# Shaping a minibinder against a MerR-type helix-turn-helix domain

The binder covers a mostly helical surface of its target, an HTH MerR-type domain-containing protein. Arginines and lysines lie there among aromatic, aliphatic and small polar side chains. The binder has 94 residues and meets this surface with three helices and a loop.

Target sequence: MLTLEKYYIDYVAEICNISKSRLRFYEKKEILKFIERDSNNKRLYSKDDIEMIKFIKCLSTLNMTLKEIKKNTNMLYEKKTDVKTILTLHLEVLNTKKASLTKQINILEKELKQI

Starting binder sequence: NEEDEMEALAAELLKENGSDKPEDERTASELAAIAAIGAEKLLSAGPKGEGAEKKKRFAERIFKEMKADFEETETDAEKELFELRLKKAASSSQ

Computed backbone of the complex, before any changes:
Amino acid sequence: MLTLEKYYIDYVAEICNISKSRLRFYEKKEILKFIERDSNNKRLYSKDDIEMIKFIKCLSTLNMTLKEIKKNTNMLYEKKTDVKTILTLHLEVLNTKKASLTKQINILEKELKQI
Amino acid sequence: NEEDEMEALAAELLKENGSDKPEDERTASELAAIAAIGAEKLLSAGPKGEGAEKKKRFAERIFKEMKADFEETETDAEKELFELRLKKAASSSQ
Repeated sequence: MLTLEKYYIDYVAEICNISKSRLRFYEKKEILKFIERDSNNKRLYSKDDIEMIKFIKCLSTLNMTLKEIKKNTNMLYEKKTDVKTILTLHLEVLNTKKASLTKQINILEKELKQI
Repeated sequence: NEEDEMEALAAELLKENGSDKPEDERTASELAAIAAIGAEKLLSAGPKGEGAEKKKRFAERIFKEMKADFEETETDAEKELFELRLKKAASSSQ
């Protein structure tokens, strides 16, 4: 029988390598939702919450805006998408940007050769 | 409570120093940098009036935490640019 362990913010911040301020901010902006509280009103994180936090950090590292992150976490909470779909779609966005930048670099390089 | 008050100060600093763009159209790293620079400006100007010592303490904590957040994911070149912005903020207006 599995136990439902809960973790306090100091431990979660350490294992996710994220500041406590960032964790509180994500909750305040409703990017991270449904965090339980103990009898002293201290945050209690589940294992599922920790996995969501790691995913939010991944999206932040991919340079997503708060609006984009919030949209994706809301869809995850609502079970309208999954992590693979989110990352696959973002990879397509990044590949499109790469193609556009490559085109611009090639144009600039050609122009510089003619000077 | 003091946590709520500190978060209110951080929100004020973001509004004053990042008003050219909606908050949700920024990345978390951009917001950390803006908050850190705003805190540095406040500390350099010297908070005044009732609650100045509390405001100073909150700004120091905001600066430390937000600078650390920004530096976690940014390149050496971006950190260097950020340090130049901090120096400008610390010298106040003029």

Every structure and every effect on binding described here is computed, not measured. Each design makes one mutation in the binder, working from the best design so far.

## The loop and helix 2

Does Glu25Lys make the binder–target association less stable? Yes, the predicted association is far less stable than in the starting design. Glu25, in the binder's loop, only grazes target Thr65, yet with lysine the binder cannot be placed reliably. So slight a contact does not explain so large a loss.

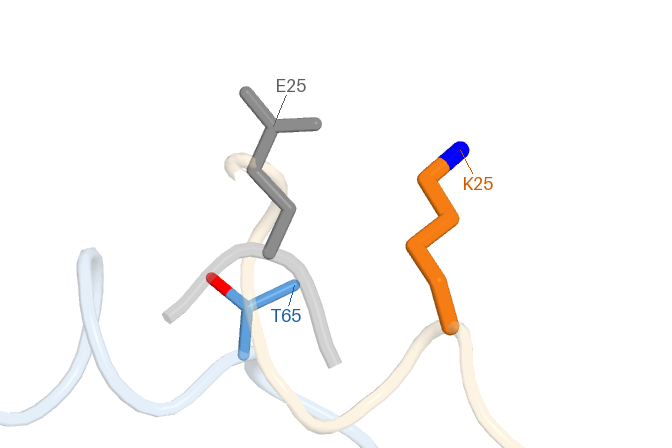
Glu25Lys is overlaid on the earlier pose near target Thr65, with the old side chain gray, the new one orange and the target blue. Each close-up shows one of several predicted models, with close polar atoms joined by dashes; the text follows the consensus of the predictions, so the two can differ.

Is binding enhanced by Glu25Ile? No, predicted binding is greatly diminished, and the starting design stays. Again the complex has no dependable pose. Since a positive and a hydrophobic replacement both fail, the glutamate's negative charge may matter near this basic surface.

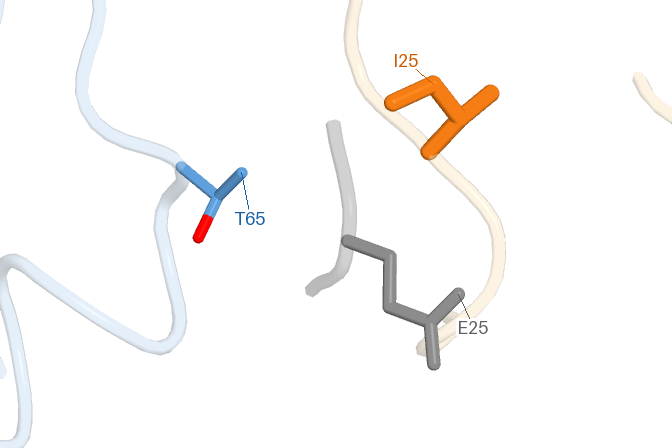
Glu25Ile is overlaid on the earlier pose beside target Thr65.

How does Ala28Phe alter the way the binder recognises the target? Predicted recognition improves greatly, and this becomes the best design so far. Ala28, on binder helix 2, scarcely reaches target Arg22, Tyr26, Ser60 and Leu66. Phenylalanine packs against target Arg22 and Phe25, probably filling space that a methyl group leaves empty.

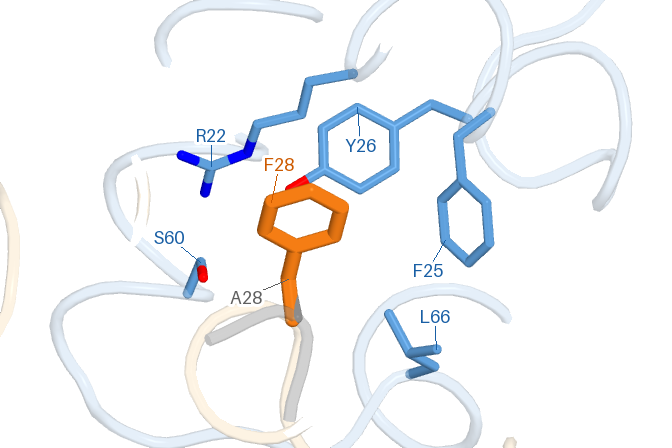
Ala28Phe is shown among target Arg22, Phe25, Tyr26, Ser60 and Leu66.

## Helix 1

Does Glu7Asp destabilise the association? No, the modelled association becomes more stable, and the mutation is kept. The shorter acid retains the salt bridge to target Arg24 and now also packs against it. Binder Arg61 no longer lies close to that arginine, so a snugger fit and less repulsion may both contribute.

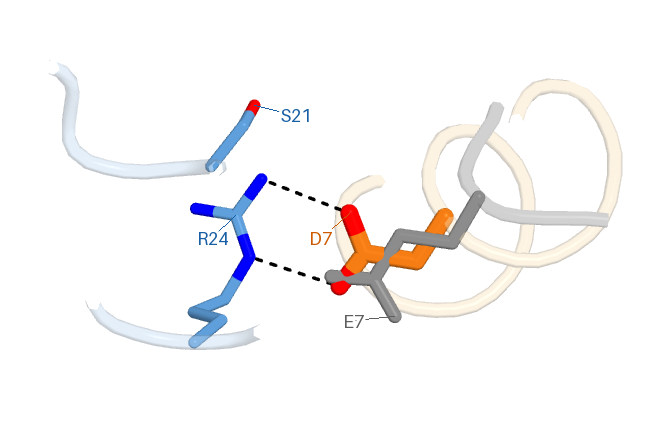
Glu7Asp is shown with target Ser21 and Arg24.

Does Ala10Leu enhance binding? Yes, predicted binding is enhanced, and Leu10 joins Asp7 and Phe28 in the best design so far. Neither alanine nor leucine makes lasting contact with the target here. Elsewhere, binder Glu3 gains a salt bridge to target Arg43, and binder Glu65 a hydrogen bond to the backbone of target Ser21. Leucine may act indirectly by settling the binder's helices.

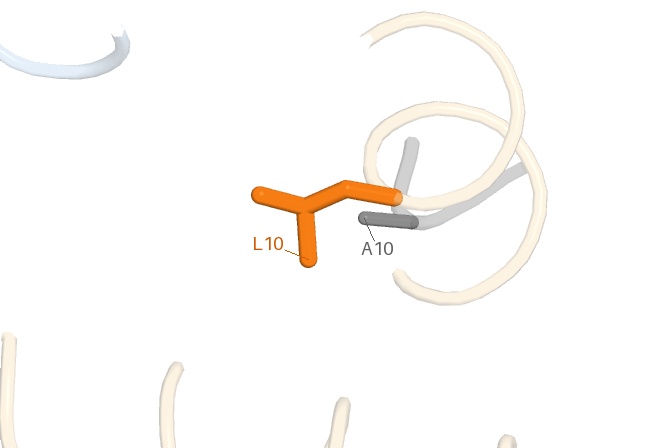
Ala10Leu is shown with no target residue near enough to draw.

What does Leu14Arg do to recognition? Predicted recognition worsens, so leucine stays. Arginine rests against target Phe25, which leucine only brushes, but the bonds gained with Leu10 disappear. Binder Phe28 loses the contact it makes by now with target Tyr26, and binder Arg61 is again near target Arg24. Added positive charge probably suits this basic surface poorly.

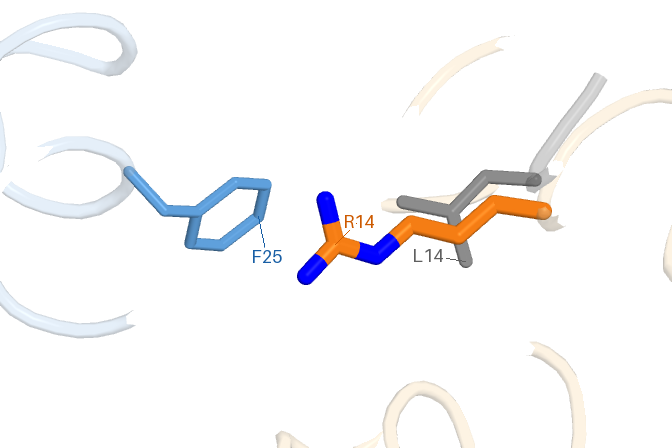
Leu14Arg is shown beside target Phe25.

## Helix 3 and the loop

Does Met66Gln make the association less stable? Yes, the computed association is less stable, and the mutation is dropped. Methionine, on binder helix 3, lightly touches target Ser19 and Ser21, while glutamine lightly touches target Ser21 and Arg22. Binder Leu14 and Phe28 gain packing, but binder Glu23 leaves target Phe25, and binder Glu65 loses its bond to the target backbone. A hydrophobic residue here may help position the helix.

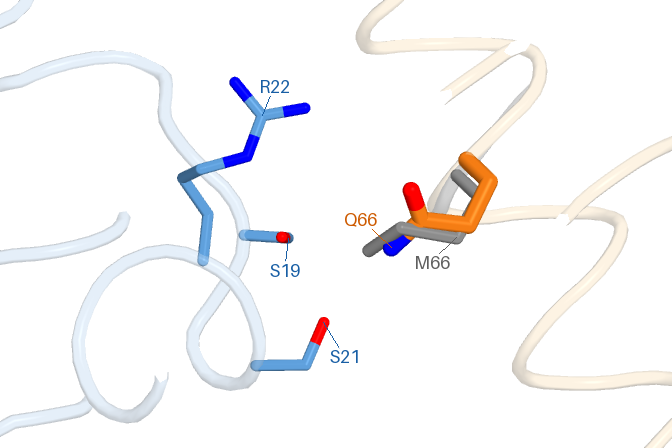
Met66Gln is shown with target Ser19, Ser21 and Arg22.

Is binding enhanced by Arg26Phe? No, predicted binding falls sharply, and arginine stays. This loop position keeps its backbone hydrogen bond to target Leu66. Binder helix 1 gains contacts with target Lys28 and Phe25, but its Glu3 and Asp7 lose their salt bridges to target Arg24, apparently a poor exchange.

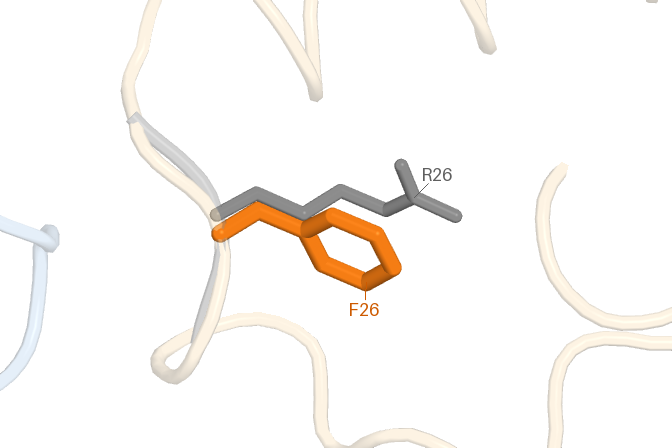
Arg26Phe is shown with no target residue within drawing range.

How does Asp24Gln alter recognition? Predicted recognition is about unchanged, and the mutation is not carried forward. Either loop residue lies against target Lys67 and forms a backbone-to-backbone hydrogen bond with it, an interaction that needs no particular side chain.

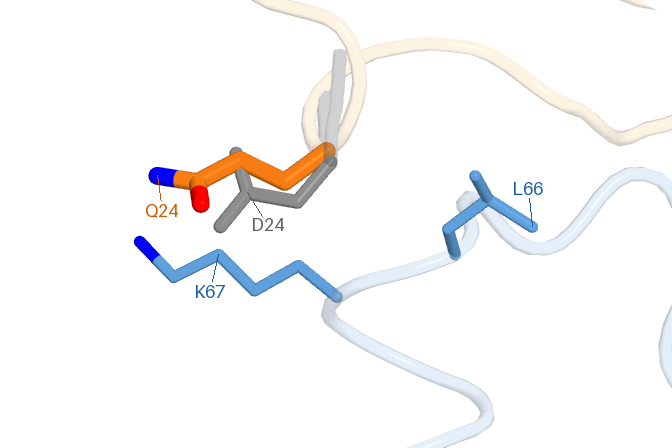
Asp24Gln is shown beside target Leu66 and Lys67.

Does Met66Asp destabilise the association? Yes, the modelled association is far less stable, so methionine remains. Aspartate loses the light contacts with target Ser19 and Ser21, and the binder shifts. Binder Glu72 finds target Arg22 and Thr61, but binder Glu23, Phe28 and Glu65 all lose contacts. As with glutamine, removing hydrophobic bulk seems to disturb the fit, and negative charge does not compensate.

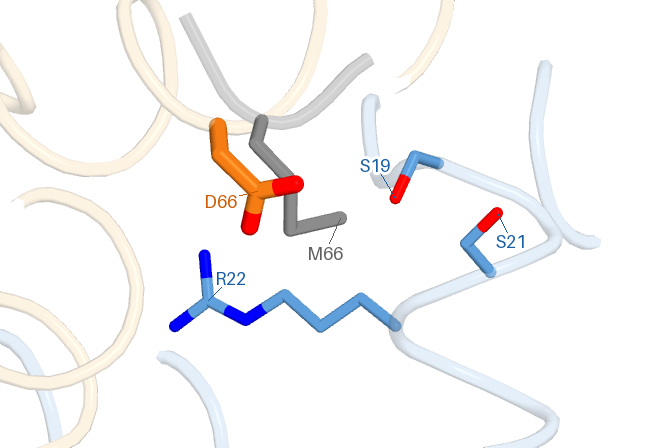
Met66Asp is shown with target Ser19, Ser21 and Arg22.

Does Glu65Lys enhance binding? No, predicted binding is greatly diminished, and glutamate stays. Glu65, on binder helix 3, sits against target Ser19 and hydrogen-bonds to both the side chain and backbone of target Ser21. Lysine's charged amine cannot accept hydrogen bonds, and the residue merely skims Ser21. Binder Asp69 also loses its bond to target Ser19, suggesting that the wider polar network depends on Glu65.

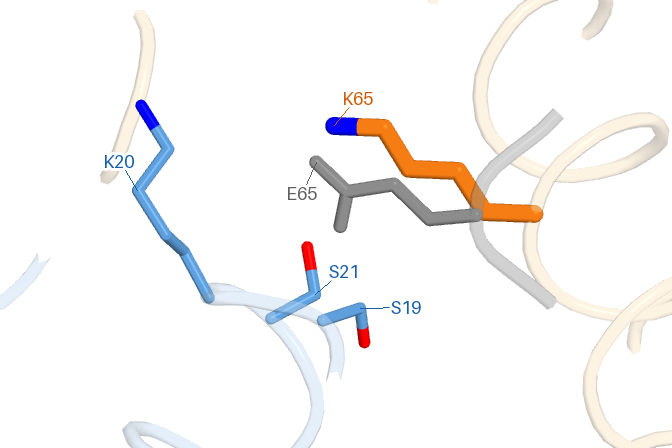
Glu65Lys is shown with target Ser19, Lys20 and Ser21.

## In and around helices 1 and 2

How does Ala33Phe affect recognition? Computed recognition is essentially unchanged, so alanine stays. Neither residue at this helix 2 position holds a contact with the target, and the ring appears to have nothing there to pack against.

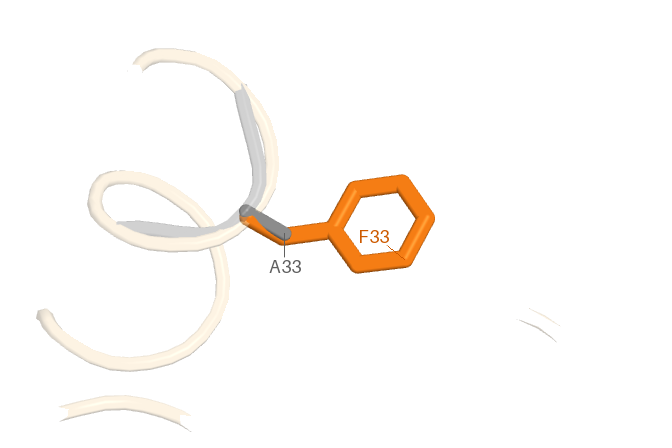
Ala33Phe is shown with no target residue close enough to include.

Does Arg26Ser make the association less stable? Yes, it is predicted to be far less stable, and the mutation is dropped. The backbone bond to target Leu66 survives, while binder Phe28 loses its packing against target Tyr26. With both a large and a small replacement failing, arginine may support the loop's shape, although the contacts do not show how.

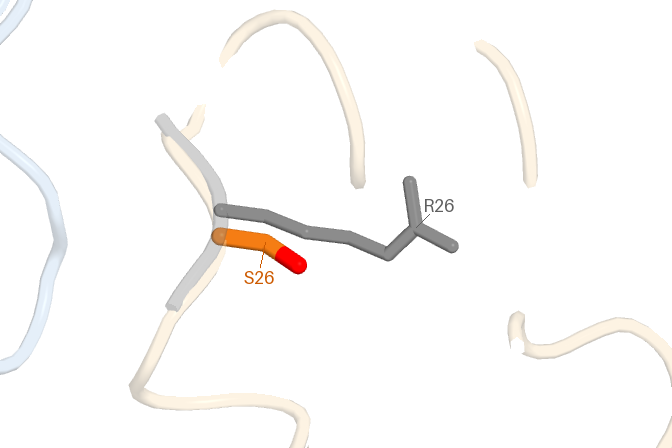
Arg26Ser is shown with no target residue near enough to draw.

Is binding enhanced by Phe28Ala? No, predicted binding is diminished, and phenylalanine stays. Alanine makes a backbone hydrogen bond with target Arg22 but gives up the packing against target Arg22, Phe25 and Tyr26. The ring therefore still appears useful with binder Asp7 and Leu10 in place.

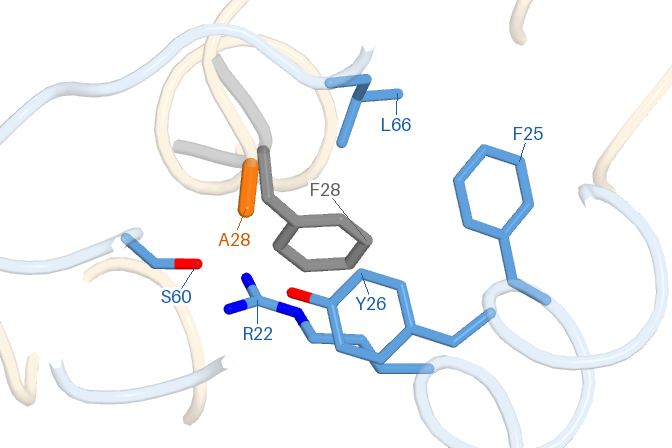
Phe28Ala is shown among target Arg22, Phe25, Tyr26, Ser60 and Leu66.

How does Glu3Asp alter recognition? Predicted recognition is much the same, and glutamate is retained. On binder helix 1, aspartate keeps the packing and salt bridge with target Arg24 but loses the bridge to target Arg43, which seems to contribute little.

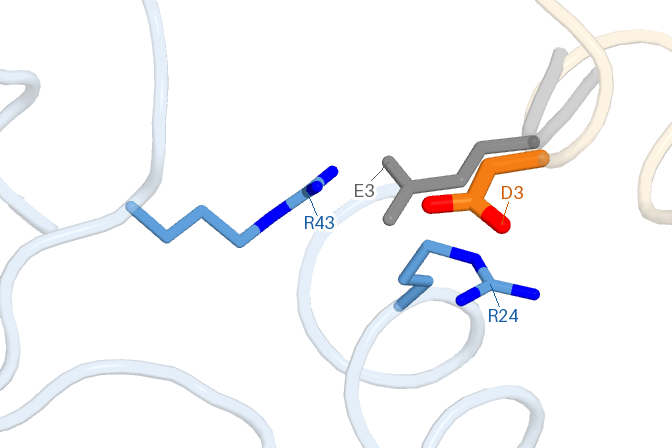
Glu3Asp is shown with target Arg24 and Arg43.

Does Met6Lys destabilise the association? Yes, the modelled association is less stable, so methionine stays. Met6, on binder helix 1, only grazes target Ser21 and Arg24. Lysine hydrogen-bonds to that serine but brings positive charge close to the arginine. Binder Glu3 also loses its bridge to target Arg43, and binder Glu65 its bond to the target backbone. Repulsion and these losses probably outweigh the new bond.

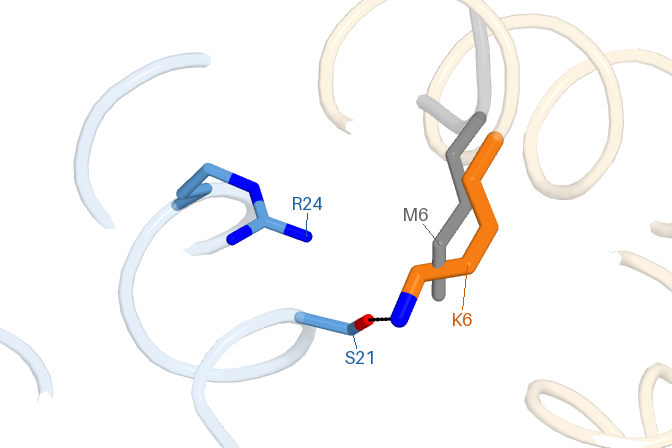
Met6Lys is shown with target Ser21 and Arg24.

Does Phe28Ser enhance binding? No, predicted binding is diminished, and phenylalanine is kept. Serine hydrogen-bonds to target Tyr26 and Ser60 and makes a backbone bond with target Arg22. These polar contacts apparently cannot replace the packing of the ring.

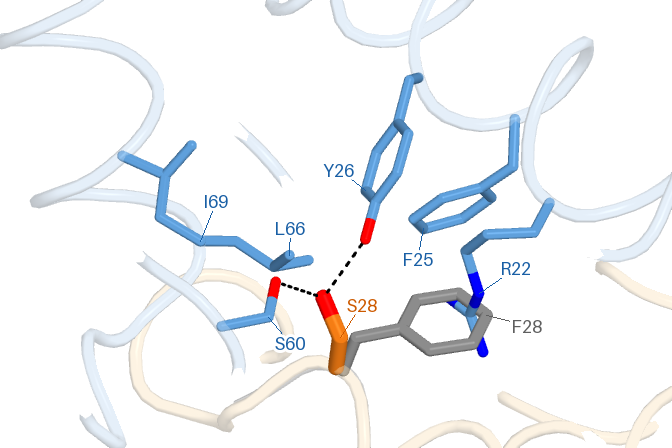
Phe28Ser is shown among target Arg22, Phe25, Tyr26, Ser60, Leu66 and Ile69.

## The whole interface

The best design overall is Glu7Asp/Ala10Leu/Ala28Phe. It is predicted to bind far better than the starting design, and its interface is modelled with confidence.

Final binder sequence: NEEDEMDALLAELLKENGSDKPEDERTFSELAAIAAIGAEKLLSAGPKGEGAEKKKRFAERIFKEMKADFEETETDAEKELFELRLKKAASSSQ

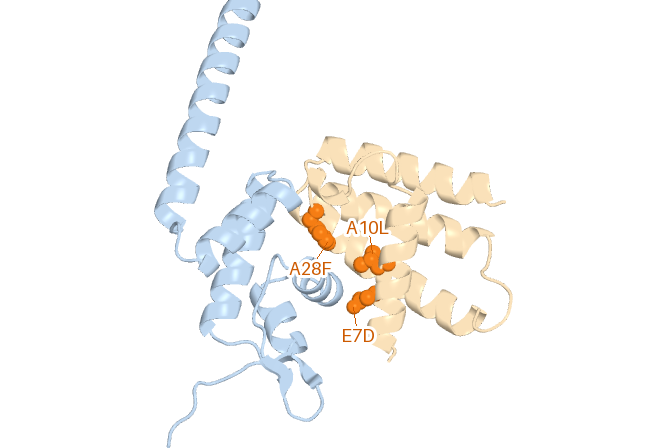
The final complex is shown with the target pale blue, the binder pale orange and the Glu7Asp/Ala10Leu/Ala28Phe side chains as orange spheres.

The predictions favor hydrophobic packing flanked by well-placed acids. Binder position 28 does best with an aromatic ring against target Arg22, Phe25 and Tyr26, while binder Leu31 lies on target Phe25 and Leu66. Acids at binder positions 3 and 7 pair with target Arg24, with either length serving at 3 and aspartate preferred at 7. Binder Glu65 bonds to target Ser21, and binder Asp69 and Glu72, not varied here, form salt bridges to target Arg22 and Lys57 respectively.

They also favor binder Leu10, Glu25, Arg26 and Met66, even though these side chains touch the target little or not at all. They count against new positive charge at binder positions 6, 14, 25 and 65, polar replacements at 66, and small residues at 28.